Mutations in a nanobody designed against Aquisphaera chemotaxis protein CheA

The starting design was a 114-residue nanobody that sat against a largely helical surface of CheA, using all three CDR loops and part of its framework.

Target sequence: MAVSDANSDMFREMFFEEARELLETLDSGLSGDGPPGDSPKRWDPVYRAAHSLKGAAAMVGLAGISQQALAMEKALGQLRTGAAAWGAEISQSLGGQRARLVELIDDEEKRFRAP

Starting nanobody: QVQLQESGGGLVQAGGSLRLSCAASGSEFEFMLLGWYRQAPGKQREFVAISFLSRTTYAGSVKGRFTISRDNAKNTVYLQMNSLEPEDTAVYYCNVQDLDTDYWGQGTQVTVSA

The two are predicted to dock like this:
């Protein structure tokens, strides 16, 4: 048995613990007028949280989560570069994407913890 | 393809310290599963420490004495080994994993004399 197979449960446990923190960063950053600051760089921490969820989920084989995080990463990237501005339509779209990401993570965690 | 170069092994007296290093080539190191494993003569390879994202975990026998860390800018993972005991004598292997592939170093010998 490969060492990586023996440790897959541990890696997924570590992912779900980290994901909770990253989701908190997304929730905080997408609230109200967005993250603090006056420039598009204010989105850097929120963008990085989506980026981390995308990469980490892919690494532990959770492709659905990774794909949803990629969609958020792309939208946050546009905010981060100034190609898009924070407003009602983008706020509503990212809020919906965050809600879907939460559902996907909850579903996978339930499967992981089920007997 | 990831290639791994280990260093820092050697002979040390009980109670001493060593720091192992493992430099990896490749991109996206930040998201890779990083680990140290060891194999004593006549025994199976065993888990020592793993780092994934901001999380670390350790085998019970080394917890509190060993610390895994990573420097993503240098693509390097470290194992700081303190309060070494003769039972820590083994070949130590660096391990880096992504979803599809498992990469191992050639190993570095650590010998702890009584």
């Amino acid at each position: 048995m490969a060492v990586s197979d023996a440790n897959s449960d541990m890696f997924r446990e570590m992912f779900f613990e980290e994901a909770r923190e990253l989701l908190e960063t997304l929730d905080s950053g997408l609230s109200g007028d967005g993250p603090p600051g006056d420039s598009p760089k204010r989105w850097d921490p929120v963008y990085r949280a989506a980026h981390s969820l995308k990469g980490a989920a892919a690494m532990v084989g959770l492709a659905g989560i990774s794909q949803q995080a990629l969609a958020m990463e792309k939208a946050l990237g546009q905010l981060r570069t100034g190609a898009a501005a924070w407003g009602a339509e983008i706020s509503q779209s990212l809020g919906g994407q965050r809600a879907r990401l939460v559902e996907l993570i909850d579903d996978e965690e339930k499967r992981f913890r089920a007997p | 393809q990831v290639q791994l170069q280990e260093s820092g092994g050697g002979l040390v007296q009980a109670g001493g310290s060593l720091r192992l290093s493992c430099a990896a080539s490749g991109s996206e190191f930040e998201f890779m599963l990083l680990g140290w494993y060891r194999q004593a003569p006549g025994k199976q390879r065993e888990f020592v420490a793993i780092s994934f994202l901001s999380r670390t975990t350790y085998a019970g026998s080394v917890k509190g004495r060993f610390t895994i860390s990573r420097d993503n800018a240098k693509n390097t993972v470290y194992l700081q080994m303190n309060s070494l005991e003769p039972e820590d004598t083994a070949v130590y292997y660096c391990n880096v994993q992504d979803l599809d592939t498992d990469y191992w170093g050639q190993g570095t010998q650590v010998t702890v004399s009584a």

Numbering is sequential along each chain, and residues not assigned to the target are the nanobody's. In CDR2, Phe52 lay against target Met14, Phe15, Ala56, Met59 and Val60, while Arg55 formed salt bridges with target Glu18 and Glu21. Structures and mutational effects alike were inferred from computational predictions, not measured.

1. The predicted effect of p.Phe31Ile on binding was neutral, and the parent sequence was kept. In CDR1, Phe31 had rested on target His51, Ser52 and Gly55, which the smaller isoleucine only grazed. A new hydrogen bond from Glu28 to target His51 may have compensated.

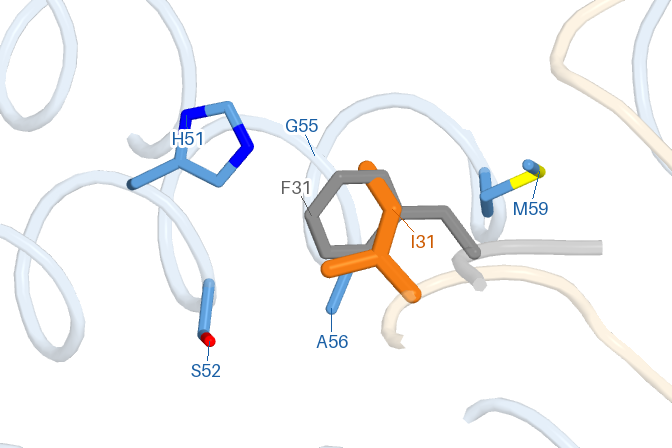
Position 31 before (gray) and after (orange) p.Phe31Ile, with target His51, Ser52 and Gly55 in blue. These views use one predicted model apiece and draw its polar contacts as dashes; some don't hold up in repeat predictions, and the text doesn't count them.

2. The p.Phe31His + p.Arg55Leu variant was predicted to bind less favorably than the parent sequence and was dropped. It could not be placed reliably on CheA. Leucine cannot reproduce arginine's salt bridges to target Glu18 and Glu21, a plausible cost, although neither mutation was tested alone.

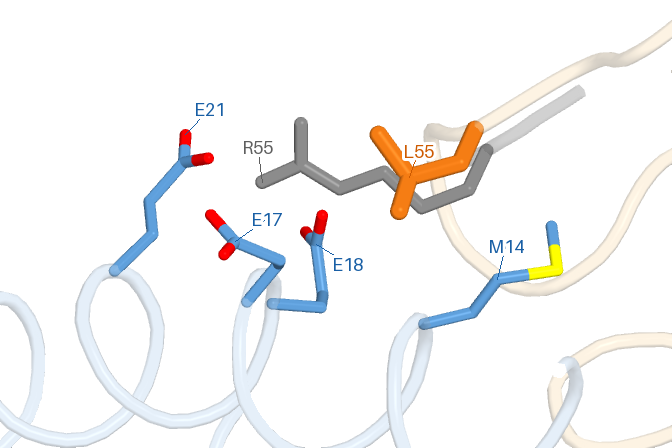
p.Arg55Leu with target Met14, Glu17, Glu18 and Glu21.

3. The complex bearing p.Thr57Arg was predicted to be far tighter, and this variant became the parent sequence. Thr57 in CDR2 had contacted only target Met10. Arginine also reached target Met14 and formed a salt bridge with target Glu17. Its long aliphatic stem and charged tip apparently suited a surface where methionines adjoin acidic residues.

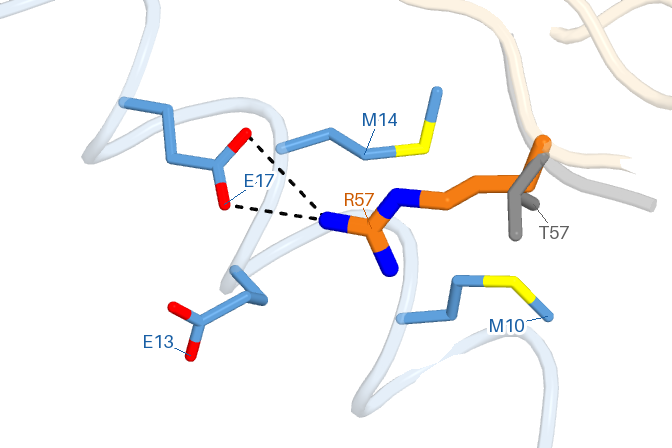
p.Thr57Arg with target Met10, Met14 and Glu17.

4. The computed effect of p.Arg57Thr + p.Leu99Ser on binding was strongly negative, and neither was kept. Threonine gave up the contacts with target Met14 and Glu17, while serine in CDR3 replaced leucine's packing on target Gly61 with marginal contacts. Given trial 3, losing Arg57 probably explained much of the decline.

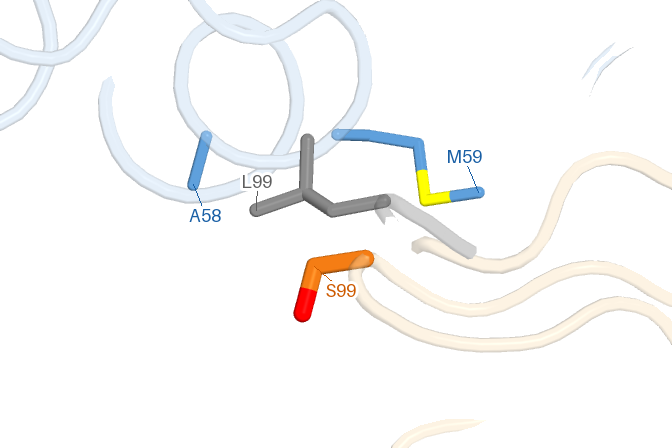
p.Leu99Ser near target Ala58 and Met59, with the earlier nanobody superposed on the new pose.

5. The p.Gln97Ile variant was modelled to bind less favorably than the parent sequence and was discarded. Isoleucine preserved this CDR3 position's packing against target Asn7 and Phe11 and added target Ser4. It could not make glutamine's hydrogen bond to target Asn7, which may have mattered in this background.

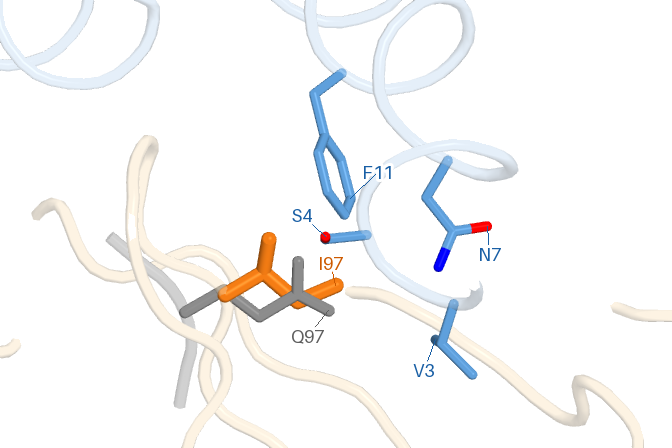
p.Gln97Ile with target Ser4, Asn7 and Phe11.

6. With p.Phe52Gly, the complex was expected to be far looser, so the parent sequence stood. The ring had contacted target Phe11, Met14, Phe15, Ala56, Met59 and Val60. No dependable binding geometry emerged, presumably because glycine left this hydrophobic patch uncovered.

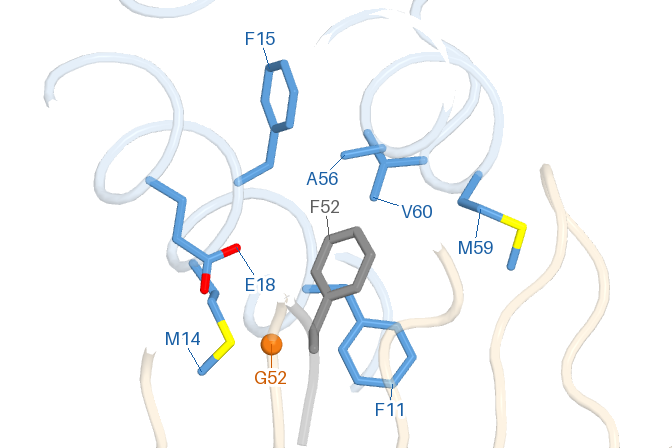
p.Phe52Gly with target Phe11, Met14, Phe15, Ala56, Met59 and Val60.

7. The predicted effect of p.Arg55Gln + p.Asp98Thr on binding was positive, and both entered the parent sequence. Gln55 stayed against target Met14 and Glu17 but exchanged two salt bridges for a hydrogen bond to target Glu18, with which Ser54 gained a backbone hydrogen bond. Residue 98 made little contact before or after. Removing its negative charge near an acidic target may have helped, but the contributions were not separated.

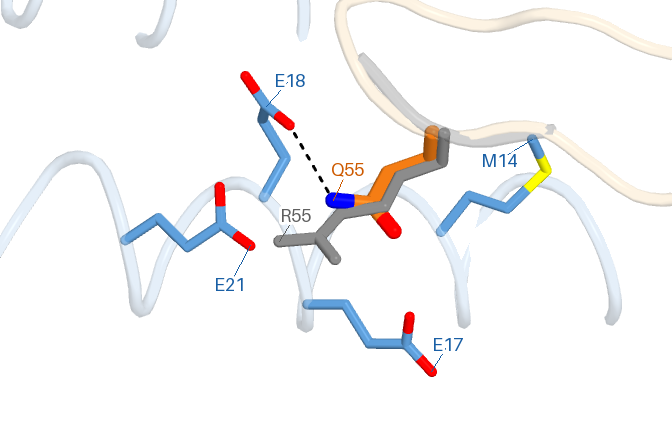
p.Arg55Gln with target Met14, Glu17, Glu18 and Glu21.

8. The p.Leu53Gly + p.Gln97Tyr variant was predicted to bind less favorably than the parent sequence and was set aside. Glycine in CDR2 gave up leucine's packing on target Glu18 and Ala56. Tyr97 lay against target Ser4 and Phe11 without the hydrogen bond to target Asn7, and Leu99 lost contact with target Val60 and Gly61. This trial alone could not apportion the loss.

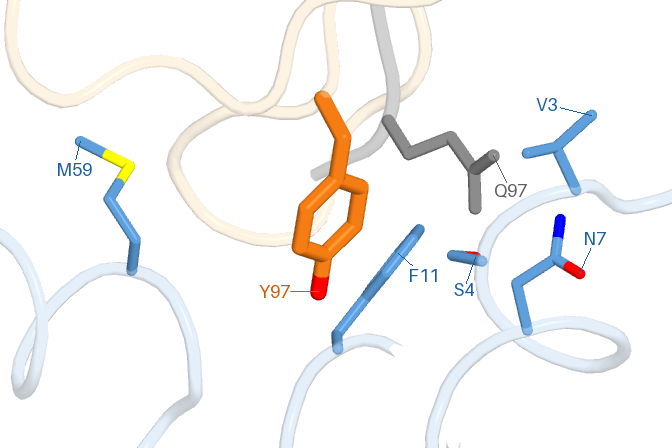
p.Gln97Tyr with target Ser4, Asn7 and Phe11.

9. The complex bearing p.Met32Trp + p.Leu33Ile was predicted to be tighter, and both CDR1 mutations were carried forward. Residue 32 only brushed target Met59 in either form. Ile33 retained leucine's contact with target Phe11 and added target Met59, suggesting a better hydrophobic fit. The gain came although Gln97 lost its hydrogen bond to target Asn7.

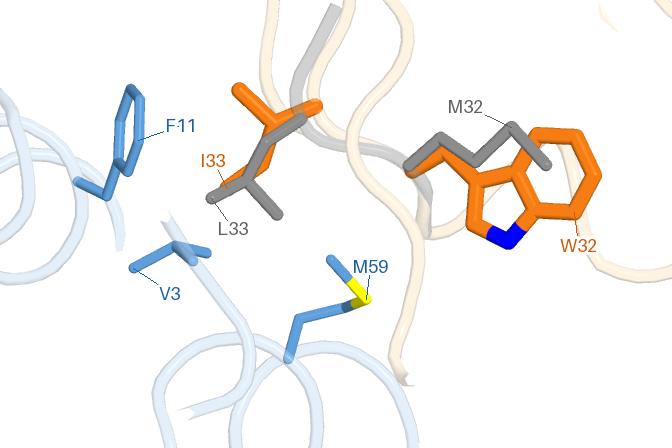
p.Met32Trp + p.Leu33Ile with target Val3, Phe11 and Met59.

10. The computed effect of the reversion p.Ile33Leu on binding was negative, so Ile33 stayed. Leucine lost the contact with target Met59, and Glu30 lost a hydrogen bond to target His51. Because Trp32 remained, this trial isolated a preference for isoleucine, whose branching probably fitted better against target Phe11 and Met59.

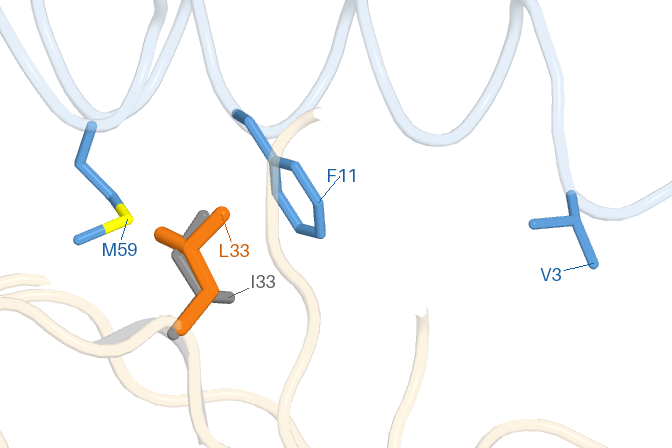
p.Ile33Leu with target Val3, Phe11 and Met59.

11. The p.Leu53Gly variant was modelled to bind more favorably and became the parent sequence. Leucine had leaned on target Glu18 and Ala56, whereas glycine scarcely reached the former. The contacts did not explain the gain, though glycine may have eased the loop's conformation. The result pointed to Tyr97 as the likely liability in trial 8, albeit in a different background.

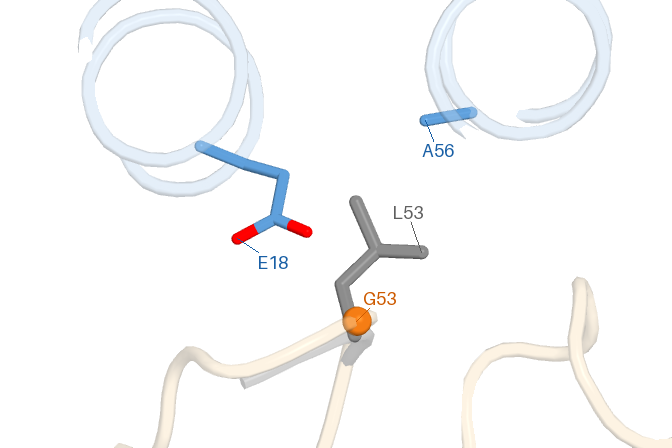
p.Leu53Gly with target Glu18 and Ala56.

12. With p.Gly53Ser + p.Arg57Asn, the complex was expected to be far looser, and the pair was rejected. Asn57 still touched target Met10 and Met14 but lacked the salt bridge to target Glu17. Ser53 gained a hydrogen bond to target Glu18, yet Ser54 lost its backbone bond to that residue, and both Ser54 and Gln55 lost bonds to target Glu21. Either mutation could have contributed, although the result agreed with the earlier preference for Arg57.

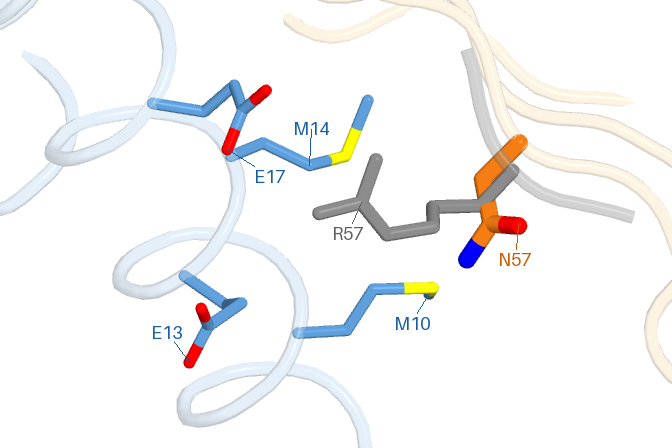
p.Arg57Asn with target Met10, Met14 and Glu17.

13. The predicted effect of p.Gln55Arg on binding was neutral, and Gln55 was retained. Arginine replaced hydrogen bonds to target Glu18 and Glu21 with salt bridges and packed similarly. A long hydrogen-bond donor thus seemed sufficient, charged or not, which hinted that Thr98 had contributed in trial 7.

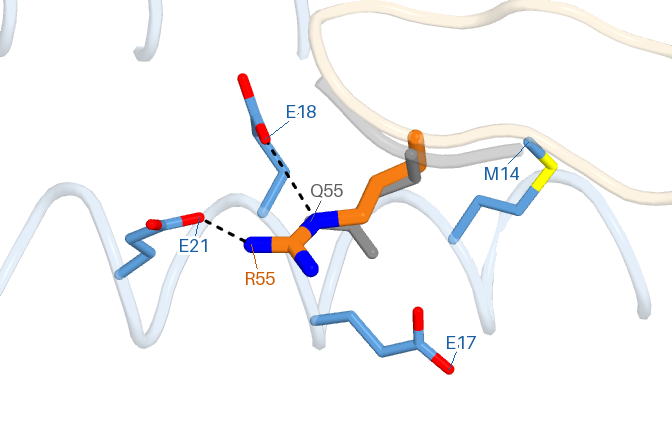
p.Gln55Arg with target Met14, Glu17, Glu18 and Glu21.

14. The p.Phe52Asp variant was predicted to bind far less favorably than the parent sequence and was discarded. Its placement on CheA was uncertain. Aspartate would bring a small, charged group to the nonpolar patch around target Phe15 and Val60. As with glycine, losing the ring was the probable cause.

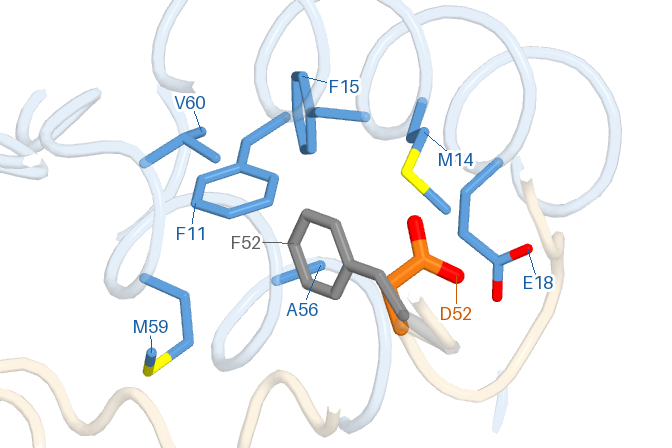
p.Phe52Asp, superposed on the earlier design's pose, with target Met14, Phe15, Ala56, Met59 and Val60.

15. The complex bearing p.Ser54Lys was predicted to be about as tight as before, leaving the parent sequence unchanged. Lysine lost serine's side-chain hydrogen bonds to target Glu18 and Glu21 but kept the backbone bond to target Glu18. Its positive charge may have offset the loss, or those bonds mattered little.

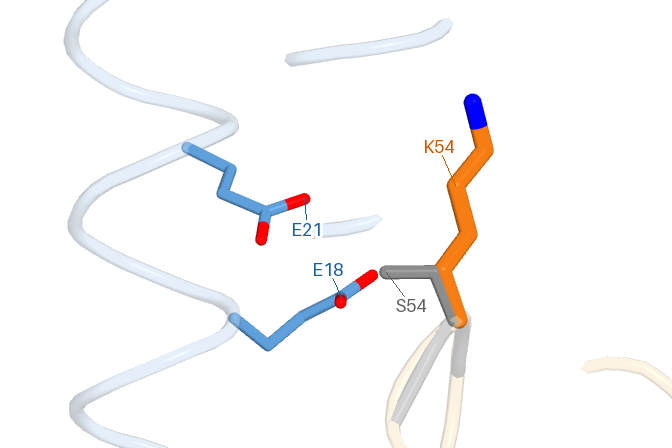
p.Ser54Lys with target Glu18 and Glu21.

16. The computed effect of p.Ser54Thr on binding was neutral, and Ser54 remained. Threonine preserved the hydrogen bonds to target Glu18 and Glu21 and added packing on the former, without evident benefit. All three residues tried here shared the backbone bond, which perhaps mattered more than the side chain.

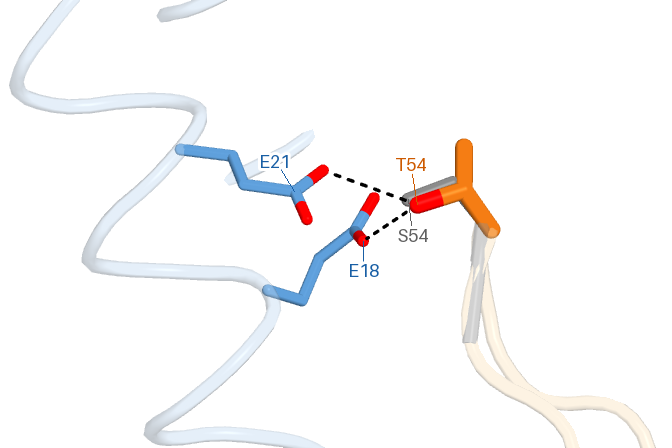
p.Ser54Thr with target Glu18 and Glu21.

17. The p.Ile33Glu + p.Thr98Arg variant was modelled to bind far less favorably than the parent sequence and was not adopted. It yielded no trustworthy arrangement of the complex. Ile33 had packed against target Phe11 and Met59, whereas Thr98 was peripheral, so a charge at position 33 was the likelier cause, though it was not tested separately.

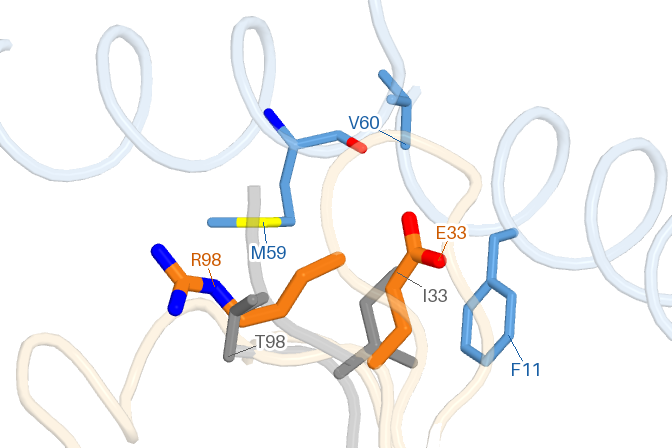
p.Ile33Glu + p.Thr98Arg with target Phe11, Met59 and Val60.

The best design was that of trial 11, carrying p.Met32Trp + p.Leu33Ile + p.Leu53Gly + p.Arg55Gln + p.Thr57Arg + p.Asp98Thr. It was predicted to bind far more favorably than the starting design, and its interface was modelled with confidence.

Final nanobody: QVQLQESGGGLVQAGGSLRLSCAASGSEFEFWILGWYRQAPGKQREFVAISFGSQTRYAGSVKGRFTISRDNAKNTVYLQMNSLEPEDTAVYYCNVQTLDTDYWGQGTQVTVSA

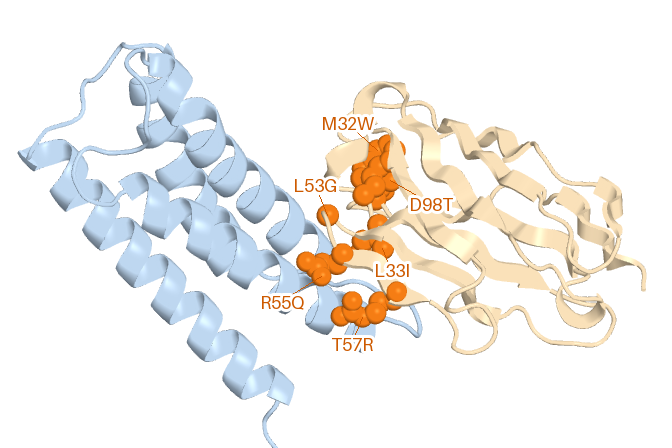
The final complex, with CheA in pale blue, the nanobody in pale orange and side chains that differ from the start as orange spheres.

Overall, the predictions favored a hydrophobic center bordered by partners for the target's glutamates. The center called for Phe52 against target Met14, Phe15, Ala56, Met59 and Val60, and for isoleucine rather than leucine at position 33, against target Phe11 and Met59. At the border, the predictions favored Arg57, spanning target Met10 and Met14 to pair with target Glu17, along with glycine at position 53. Facing target Glu18 and Glu21, position 55 accepted glutamine or arginine, and position 54 accepted serine, threonine or lysine. Changes to avoid were small or acidic residues at position 52, shorter neutral residues at 57, isoleucine and probably tyrosine in place of Gln97, and probably an acidic residue at 33.